# Antibody side chains at the surface of UPF0349 protein AJ85_18465

The target is UPF0349 protein AJ85_18465, from Bacillaceae.

Target sequence: MRPIIEFCLSNLASGSQKAMEELEKDPNFDIIEYGCTSNCGSCAHDLFALVNGEYVAGDTPEELVENIYQHLEENPMF

Starting antibody Fv, numbered sequentially along each chain: VH: EVQLVESGGGLVQPGGSLRLSCAASGFISSAIRPHWVRQAPGKGLEWVASINARFGILSYADSVKGRFTISADTSKNTAYLQMNSLRAEDTAVYYCARRRSYGLGYWGQGTLVTVSS VL: DIQMTQSPSSLSASVGDRVTITCRASQSIGNKLAWYQQKPGKAPKLLIYSASSLQSGVPSRFSGSRSGTDFTLTISSLQPEDFATYYCQQYKSSTLTFGQGTKVEIK

Predicted starting complex, target first:
């Protein structure tokens, strides 16, 4: 039932922290931080998260949050 | 299931005011950014304003800045466009639109605003 | 603001023709471009988002592409129902802008 939002530690350091903090205000999310292995800093110019395993990105923390909520609206877990 | 319904259009004199409403239904989240887009008779589309209520971010086209105010009542799932100091060039059909995917994929039917003496 | 220059302003084509409409951004917008179709008396309909992604329910004869700041909408085989005006729109900036439109008329 609860969406899983995963943030990579390197991307948090690069600017996605504000997005994670905003999403943490919503009790419906499971927020997970992980170490970078494949997606993080090597190719990304965007701020990003994995939303139920799918890559979602934005140019700013605000855009990233908006894109995450839009993704969840259109991809309900049921 | 998803619907956007505009209301509040009409005939008004230059310098006057109108308030448009956009009632939304069938959406799970009311926090997604509503947009106003207008189209003058026989002309192209012009984006007017949007609001991101979650972050309190208001954006306006230069042509309306200082005269129009966008707002939202998330408890009523309704967006508003307060239009002041209206001019003849503001005559248009005003659409309420909302994001689907990364584009504006949900649109209302439009409400006509005519600014004429 | 980011200006979107769309061409041509209008065109006439026959059913079955390949139609190409172009849009140029005044600065880099990445892939943050959408295409819309509008028929008289109706609200616009989203066709393409992210420059080349086809919206659900849109026929596969519509496609989009990007080269730098130049964007193209292609209708591979024009159908009678494709008679409409087409708009590009950037969403890179928080102040969205549309191209001026391209009216497609069927001969």
């Amino acid at each position: 039932m609860r969406p899983i939002i995963e943030f990579c530690l390197s991307n948090l350091a690069s600017g996605s922290q504000k997005a994670m903090e905003e999403l943490e205000k919503d009790p419906n999310f499971d927020i997970i931080e992980y170490g970078c292995t494949s997606n993080c800093g090597s190719c990304a110019h965007d701020l990003f998260a994995l939303v139920n395993g799918e890559y979602v990105a934005g140019d700013t923390p605000e855009e990233l949050v908006e894109n995450i909520y839009q993704h969840l609206e259109e991809n309900p877990m049921f | 299931e998803v619907q956007l319904v505009e209301s509040g259009g009409g005939l008004v004199q230059p310098g006057g005011s109108l308030r448009l409403s956009c009632a939304a239904s069938g959406f799970i989240s009311s926090a997604i950014r509503p947009h106003w887009v207008r189209q003058a008779p026989g002309k192209g589309l012009e984006w007017v304003a949007s609001i991101n209520a979650r972050f309190g971010i208001l954006s306006y086209a230069d042509s309306v800045k200082g005269r129009f105010t966008i707002s939202a009542d998330t408890s009523k799932n309704t967006a508003y466009l307060q239009m002041n100091s209206l001019r003849a060039e503001d005559t248009a059909v005003y659409y309420c639109a909302r994001r689907r995917s990364y584009g504006l994929g949900y649109w209302g039917q439009g409400t006509l605003v005519t600014v004429s003496s | 603001d980011i200006q979107m220059t769309q061409s041509p302003s209008s065109l006439s084509a026959s059913v079955g023709d390949r139609v190409t409409i172009t849009c140029r951004a005044s600065q880099s917008i990445g892939n943050k471009l959408a295409w819309y179709q509008q028929k008289p008396g109706k609200a616009p309909k989203l066709l393409i988002y992210s420059a080349s992604s086809l919206q659900s329910g849109v026929p596969s004869r519509f496609s989009g592409s990007r080269s730098g700041t130049d964007f193209t909408l292609t209708i591979s085989s024009l159908q009678p129902e494709d008679f409409a005006t087409y708009y590009c729109q950037q969403y890179k900036s928080s102040t969205l802008t549309f191209g001026q439109g391209t009216k497609v008329e069927i001969k």

Every structure and binding outcome here comes from prediction rather than experiment.

## Step 1: Heavy R99Q and S101T

With heavy R99Q and S101T, both in CDR-H3, the predicted grip on the target loosens. Heavy Arg99 forms a salt bridge with target Glu66, hydrogen-bonds to Asn67 and rests against Gln70, whereas the neutral glutamine only grazes Gln70. Threonine at heavy 101 trades a backbone hydrogen bond to target Glu74 for contact with Asn67. The lost charge pairing plausibly outweighs new contacts elsewhere, and the starting design remains the incumbent.

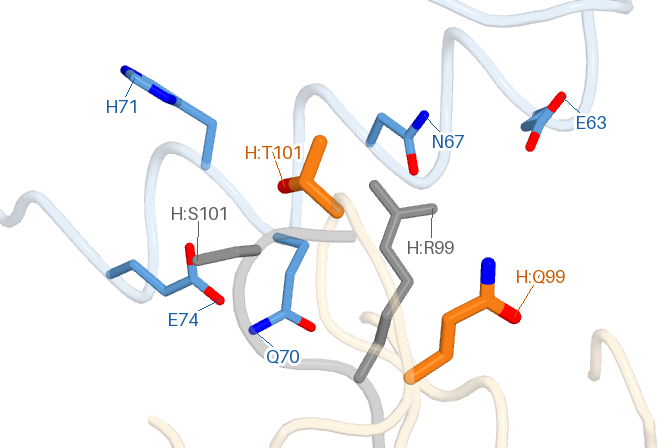
Heavy S101T and R99Q near target Asn67, Gln70 and Glu74, with the old binder laid onto the new pose (old side chains gray, new ones orange, target residues blue). Each close-up shows one of several predicted models, with close polar atoms joined by dashes; the description keeps to bonds found in a majority of the models.

## Step 2: Heavy I28L and R100G

Heavy I28L with R100G is predicted to bind far more weakly than the incumbent. Heavy Ile28, in CDR-H1, meets target Glu73 through close contact and a backbone hydrogen bond, while heavy Arg100 skims Gln70 and Glu74. The variant cannot be placed reliably. Glycine removes a positive charge near an acidic surface and may slacken CDR-H3, but either mutation could be responsible.

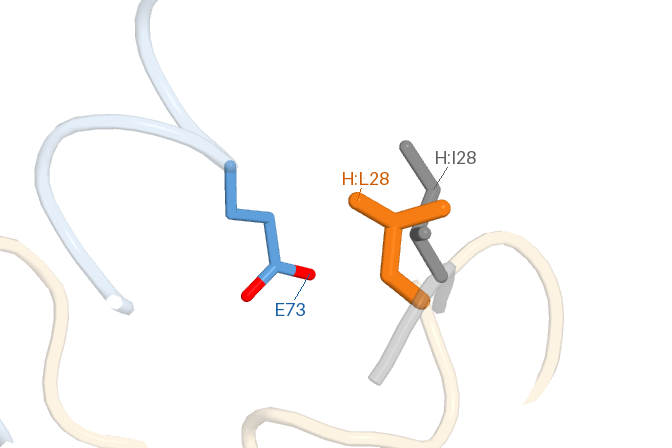
Heavy I28L beside target Glu73.

## Step 3: Heavy F27L and R54T, light K32Y

For heavy F27L and R54T with light K32Y, the computed binding is much weaker. Heavy Phe27 only brushes target Glu73, but heavy Arg54 lies against Glu22 and Tyr69, and light Lys32 bridges Asp59 and Glu63. No dependable binding geometry emerges. Removing cations that face carboxylates is the likeliest cost.

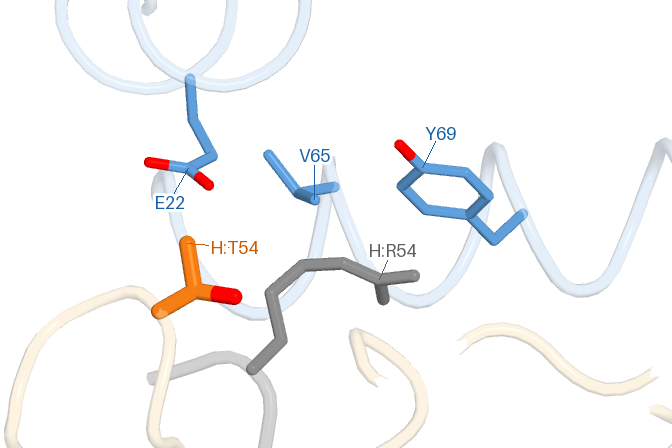
Heavy R54T with target Glu22, Val65 and Tyr69.

## Step 4: Heavy I28L and Y102V

Predicted affinity is reduced after heavy I28L and Y102V. Leucine shifts the branch point of the side chain beside target Glu73, and valine removes the CDR-H3 ring that rests on target Asn67. The variant's position is uncertain, as in step 2, though leucine has a companion mutation both times and cannot be blamed alone.

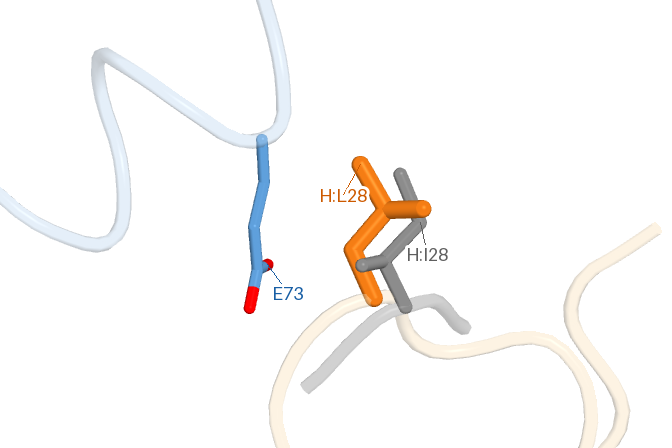
Heavy I28L next to target Glu73.

## Step 5: Heavy F27Y, I28T and N52S

For the heavy F27Y, I28T and N52S variant, modelled affinity falls relative to the incumbent. Heavy Tyr27 grazes target Glu73 just as phenylalanine does. Heavy Thr28 gives up isoleucine's hold on Glu73, and heavy Ser52 loses a faint contact with Glu66. A new salt bridge from heavy Arg54 to target Glu22 apparently does not compensate.

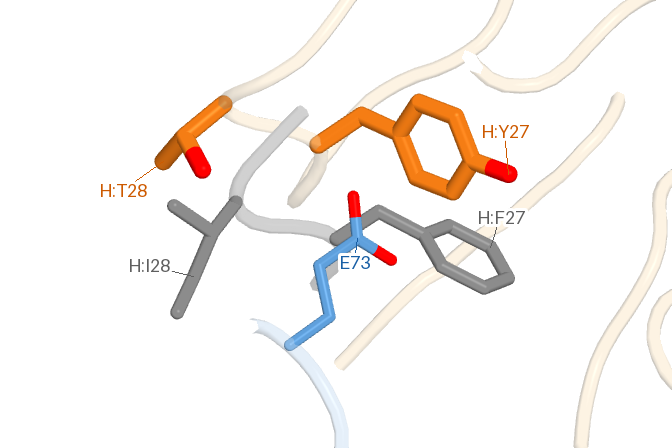
Heavy I28T and F27Y around target Glu73.

## Step 6: Heavy I28N, F55Y and R100N

For heavy I28N, F55Y and R100N, the model expects binding to fall sharply. Heavy Phe55, in CDR-H2, nestles against target Glu22, Glu62 and Val65. Tyrosine adds a hydroxyl that may be awkward there, while the asparagines replace a hydrophobe and a cation near target Glu73 and Glu74. Without a trustworthy structure, these effects cannot be separated.

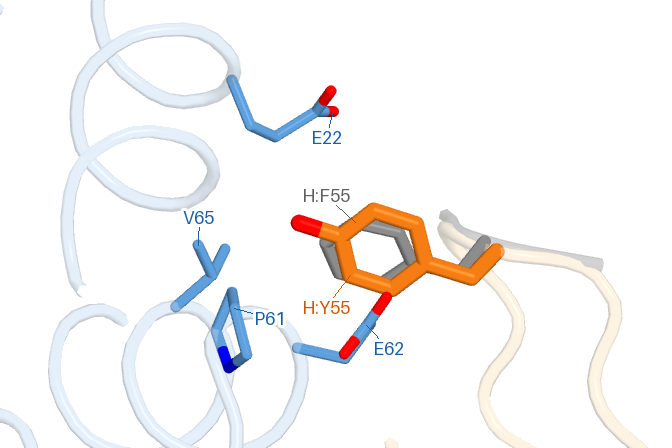
Heavy F55Y among target Glu22, Pro61, Glu62 and Val65.

## Step 7: Heavy S29H, R54W and R99S

The predicted grip of the heavy S29H, R54W and R99S variant loosens greatly. Histidine enlarges a residue at the fringe of target Glu73. The other mutations remove the arginine beside target Glu22 and the one paired with Glu66. The complex is too uncertain to interpret, but lost charge complementarity would fit steps 1 and 3.

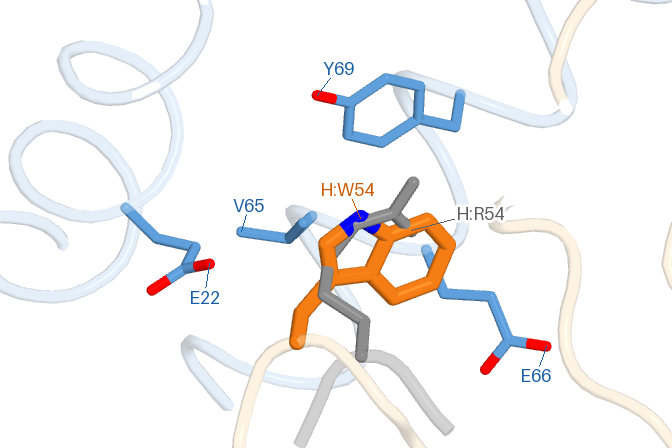
Heavy R54W with target Glu22, Val65, Glu66 and Tyr69.

## Step 8: Heavy R33S, P34R and R99K

Heavy R33S, P34R and R99K together are predicted to bind more strongly than the incumbent. Heavy Ser33 replaces arginine's salt bridge to target Glu66 with backbone and side-chain hydrogen bonds. Heavy Lys99 keeps the bridge to Glu66 and the hydrogen bond to Asn67, and now lies against Glu66 as well.

Neither proline nor arginine at heavy 34 makes steady contact, yet nearby heavy Ser29, Ala31 and Ile32 all settle against target Tyr69. Removing proline may let CDR-H1 reshape, although no variant isolates that effect. All three mutations are carried forward.

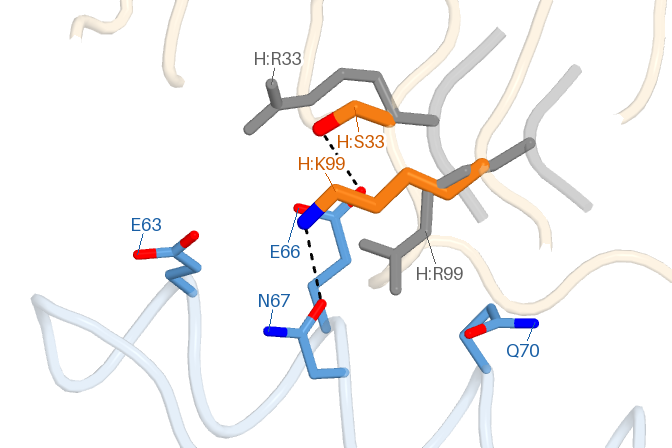
Heavy R99K and R33S near target Glu63, Glu66, Asn67 and Gln70.

## Step 9: Heavy F55W and R100K

The computed result for heavy F55W with R100K is weaker binding. Tryptophan retains phenylalanine's contacts with target Glu22, Glu62 and Val65 and also reaches Lys18. Heavy Arg100 forms a salt bridge with target Glu74 in the incumbent, but the shorter lysine merely skims Glu74 and Gln70. That loss may be the cost, though the larger ring could also fit less well. The step 8 design stays.

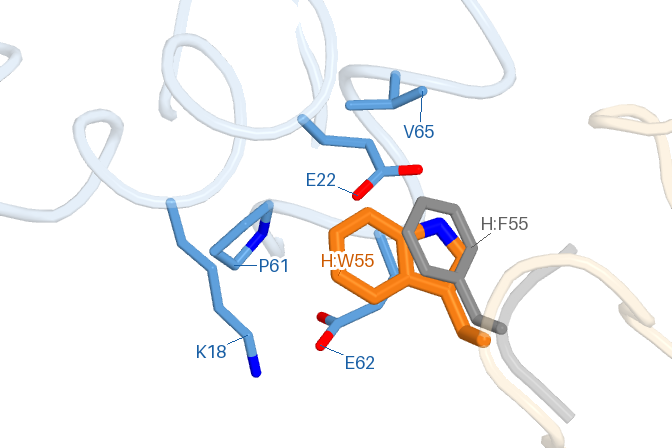
Heavy F55W with target Lys18, Glu22, Glu62 and Val65.

## Step 10: Heavy I32R and F55Y

After heavy I32R and F55Y, predicted affinity is greatly reduced, and the variant finds no convincing placement. Heavy Ile32 fits against target Tyr69 and Gln70, a surface that probably suits a compact hydrocarbon better than a long cation. Tyrosine again adds polarity near target Val65. Extra positive charge evidently does not guarantee a predicted gain on this acidic target.

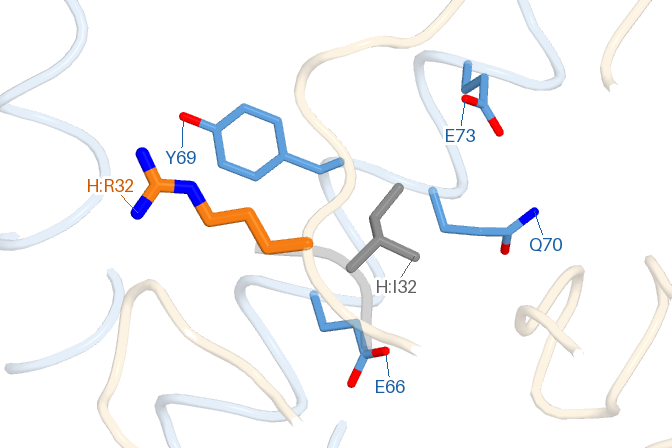
Heavy I32R by target Glu66, Tyr69, Gln70 and Glu73, with the variant laid onto the earlier design's pose.

## Step 11: Heavy S33H, light K32R

For the variant with heavy S33H and light K32R, modelled affinity falls steeply. Heavy Ser33 hydrogen-bonds to target Glu66, and light Lys32, in CDR-L1, pairs with Asp59 and Glu63. Histidine brings a rigid, mostly neutral ring, while arginine preserves charge but changes reach and shape. The binding geometry is unresolved, so contacts cannot show which matters.

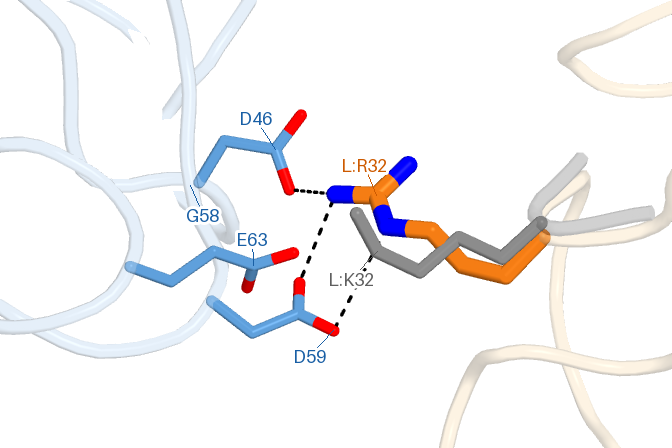
Light K32R near target Asp46, Gly58, Asp59 and Glu63.

## Step 12: Heavy I32T and Y106D, light K92Y

For heavy I32T and Y106D with light K92Y, the model expects a large drop in binding. Heavy Thr32 touches target Glu66 and Gln70 but leaves Tyr69. Heavy Asp106 loses tyrosine's slight contact with target Glu73 and could be repelled by it. Light Tyr92, in CDR-L3, forfeits lysine's salt bridge to target Asp59. Both packing and electrostatics appear to suffer.

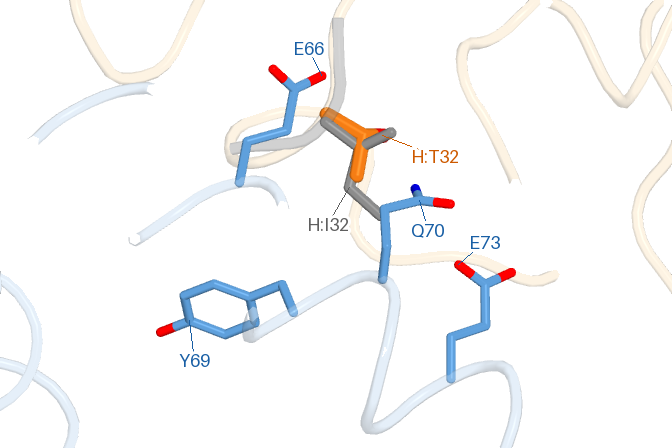
Heavy I32T with target Glu66, Tyr69, Gln70 and Glu73.

## Step 13: Heavy A31S, R54K and R98L

With heavy A31S, R54K and R98L, the predicted grip loosens markedly. In the incumbent, heavy Ala31 rests on target Tyr69, heavy Arg54 bridges to Glu22 while hydrogen-bonding to Tyr69, and heavy Arg98 bridges to Glu73. The variant yields no reliable complex. Serine adds polarity, lysine may not serve both of arginine's partners, and leucine cannot form an ion pair.

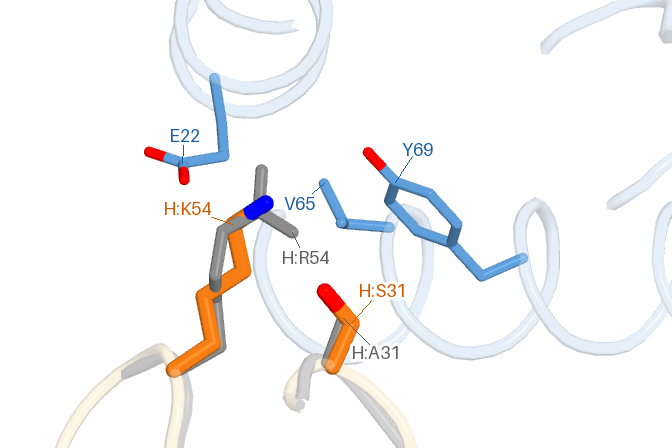
Heavy R54K and A31S beside target Glu22, Val65 and Tyr69.

## Step 14: Heavy S30D and S33R

Heavy S30D with S33R is predicted to bind more strongly than the incumbent. The restored heavy Arg33 keeps the backbone hydrogen bond to target Glu66, lies along that residue and renews the salt bridge. Heavy Phe27 gains contact with target Glu73 and heavy Lys99 with Gln70, while heavy Arg100 eases away from Glu74.

Heavy 30 makes no steady contact as serine or aspartate, so any contribution is presumably indirect. Arginine is the likelier source of the gain, which suggests that step 8 owes little to removing it. Both mutations are carried forward.

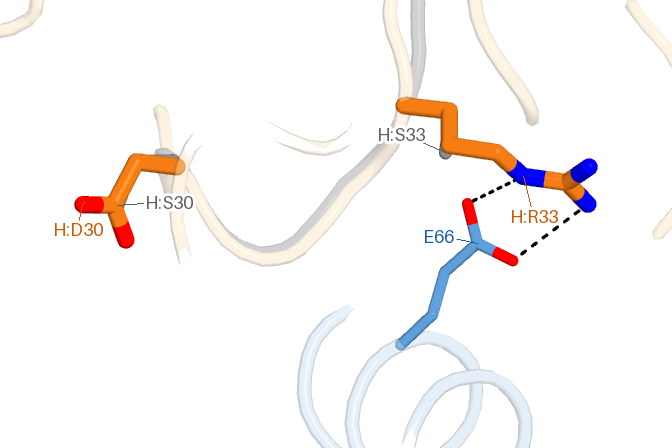
Heavy S33R and S30D with target Glu66.

## Step 15: Heavy I32P, F55A and Y102Q

Computed binding is far weaker for heavy I32P, F55A and Y102Q. Heavy Ile32 now spans target Glu66, Tyr69 and Gln70, and proline may distort its loop. The other mutations strip away the rings that cover target Val65 and Asn67. The variant cannot be positioned with confidence, consistent with a broad loss of packing, and the step 14 design stays.

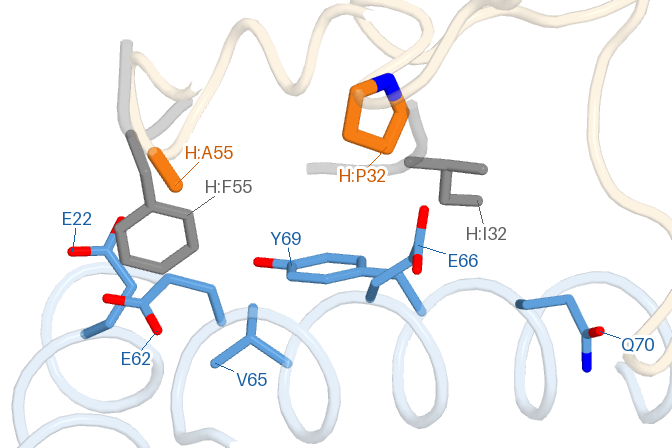
Heavy F55A and I32P near target Glu22, Glu62, Val65 and Tyr69, with the variant laid onto the earlier design's pose.

## Step 16: Heavy F27D, I32K and R33Y

Predicted affinity is much reduced after heavy F27D, I32K and R33Y. Heavy Asp27 and Lys32 lose steady contact with the target, and heavy Tyr33 touches Glu66 without the salt bridge or backbone hydrogen bond. Heavy Ser29 also leaves target Tyr69, while heavy Ser101 and Tyr102 lose backbone hydrogen bonds to Gln70. Disturbing CDR-H1 seems to unseat CDR-H3 too.

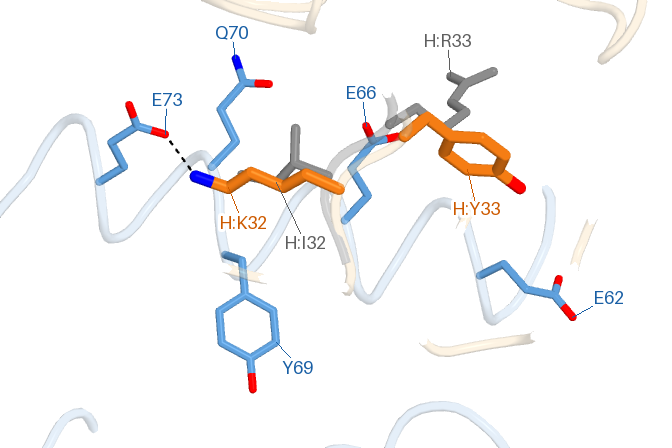
Heavy I32K and R33Y among target Glu62, Glu66, Tyr69, Gln70 and Glu73.

## Step 17: Heavy F55H, R98K and Y106W

For the heavy F55H, R98K and Y106W variant, modelled affinity falls far below the incumbent's. Histidine offers a smaller, more polar ring to target Val65. Lysine may not reproduce arginine's bridge to target Glu73, and tryptophan adds bulk at the edge of that same residue. These remain conjectures, because the placement is unreliable.

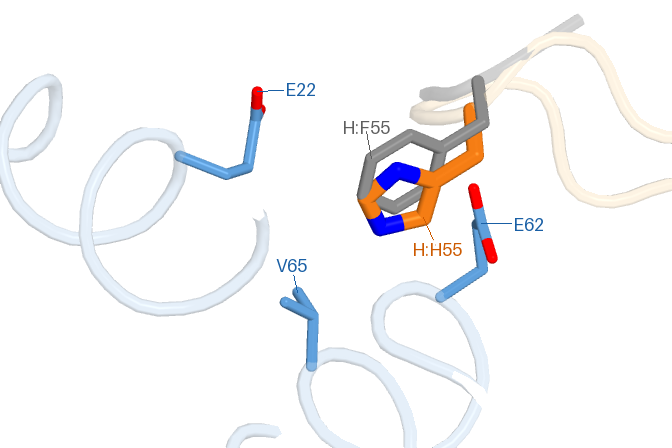
Heavy F55H by target Glu22, Glu62 and Val65, with the variant laid onto the earlier design's pose.

## Step 18: Heavy I32F, R98N and Y102A

For heavy I32F, R98N and Y102A, the model expects binding to fall substantially. Phenylalanine may crowd isoleucine's niche by target Tyr69, asparagine removes the charge paired with Glu73, and alanine lacks the ring that meets Asn67. No credible complex emerges to apportion the loss.

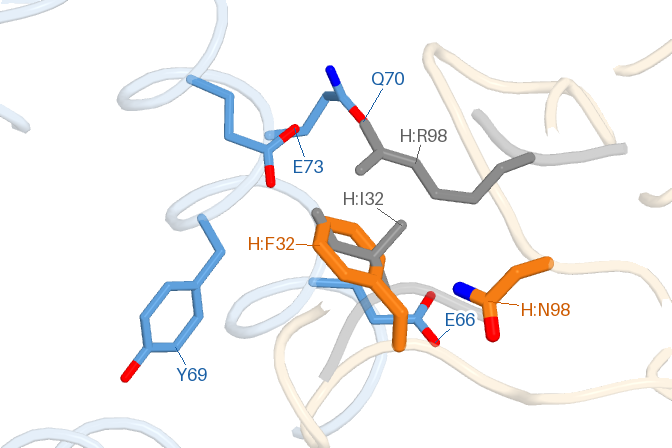
Heavy I32F and R98N with target Glu66, Tyr69, Gln70 and Glu73.

## What the target asks of a binder

The best design is that of step 14, which differs from the start by heavy S30D, P34R and R99K. Its predicted binding is far stronger than the starting design's, with moderate confidence in the interface.

Final sequence: VH: EVQLVESGGGLVQPGGSLRLSCAASGFISDAIRRHWVRQAPGKGLEWVASINARFGILSYADSVKGRFTISADTSKNTAYLQMNSLRAEDTAVYYCARKRSYGLGYWGQGTLVTVSS VL: DIQMTQSPSSLSASVGDRVTITCRASQSIGNKLAWYQQKPGKAPKLLIYSASSLQSGVPSRFSGSRSGTDFTLTISSLQPEDFATYYCQQYKSSTLTFGQGTKVEIK

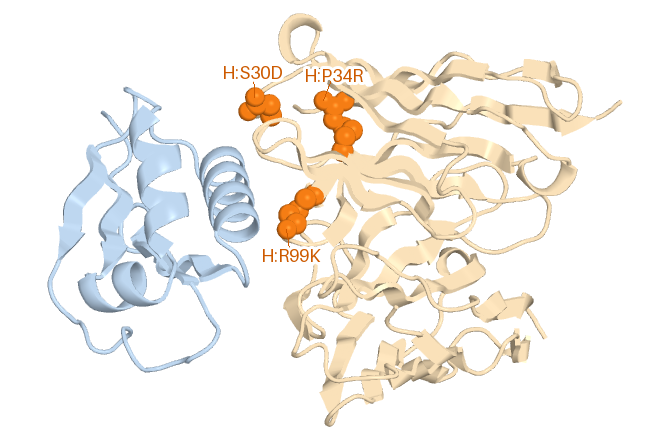
The whole final complex, with the target pale blue, the binder pale orange and side chains that differ from the start as orange spheres.

The predictions favor cations matched to particular carboxylates. Heavy Arg33 and Lys99 converge on target Glu66, heavy Arg54 pairs with Glu22, and heavy Arg98 with Glu73. Light Lys32 engages target Asp59 and Glu63, and light Lys92 also meets Asp59.

Between these charges, they favor close packing: small residues at heavy 29 and 31 and isoleucine at heavy 32 against target Tyr69, and phenylalanine at heavy 55 against Val65 and the neighboring glutamates. Heavy Phe27 and Ile57 contact target Glu73 and Glu62, respectively. Heavy Tyr102 covers target Asn67 and, with heavy Ser101, supplies backbone hydrogen bonds to Gln70. Replacing heavy Pro34 accompanies the closer fit of CDR-H1, though its role is inferred.

The predictions argue against neutralizing the paired cations, replacing heavy Ile32 or Phe55, and treating lysine and arginine as interchangeable. Since every step combines mutations, these preferences describe a favored arrangement more securely than the worth of any single side chain.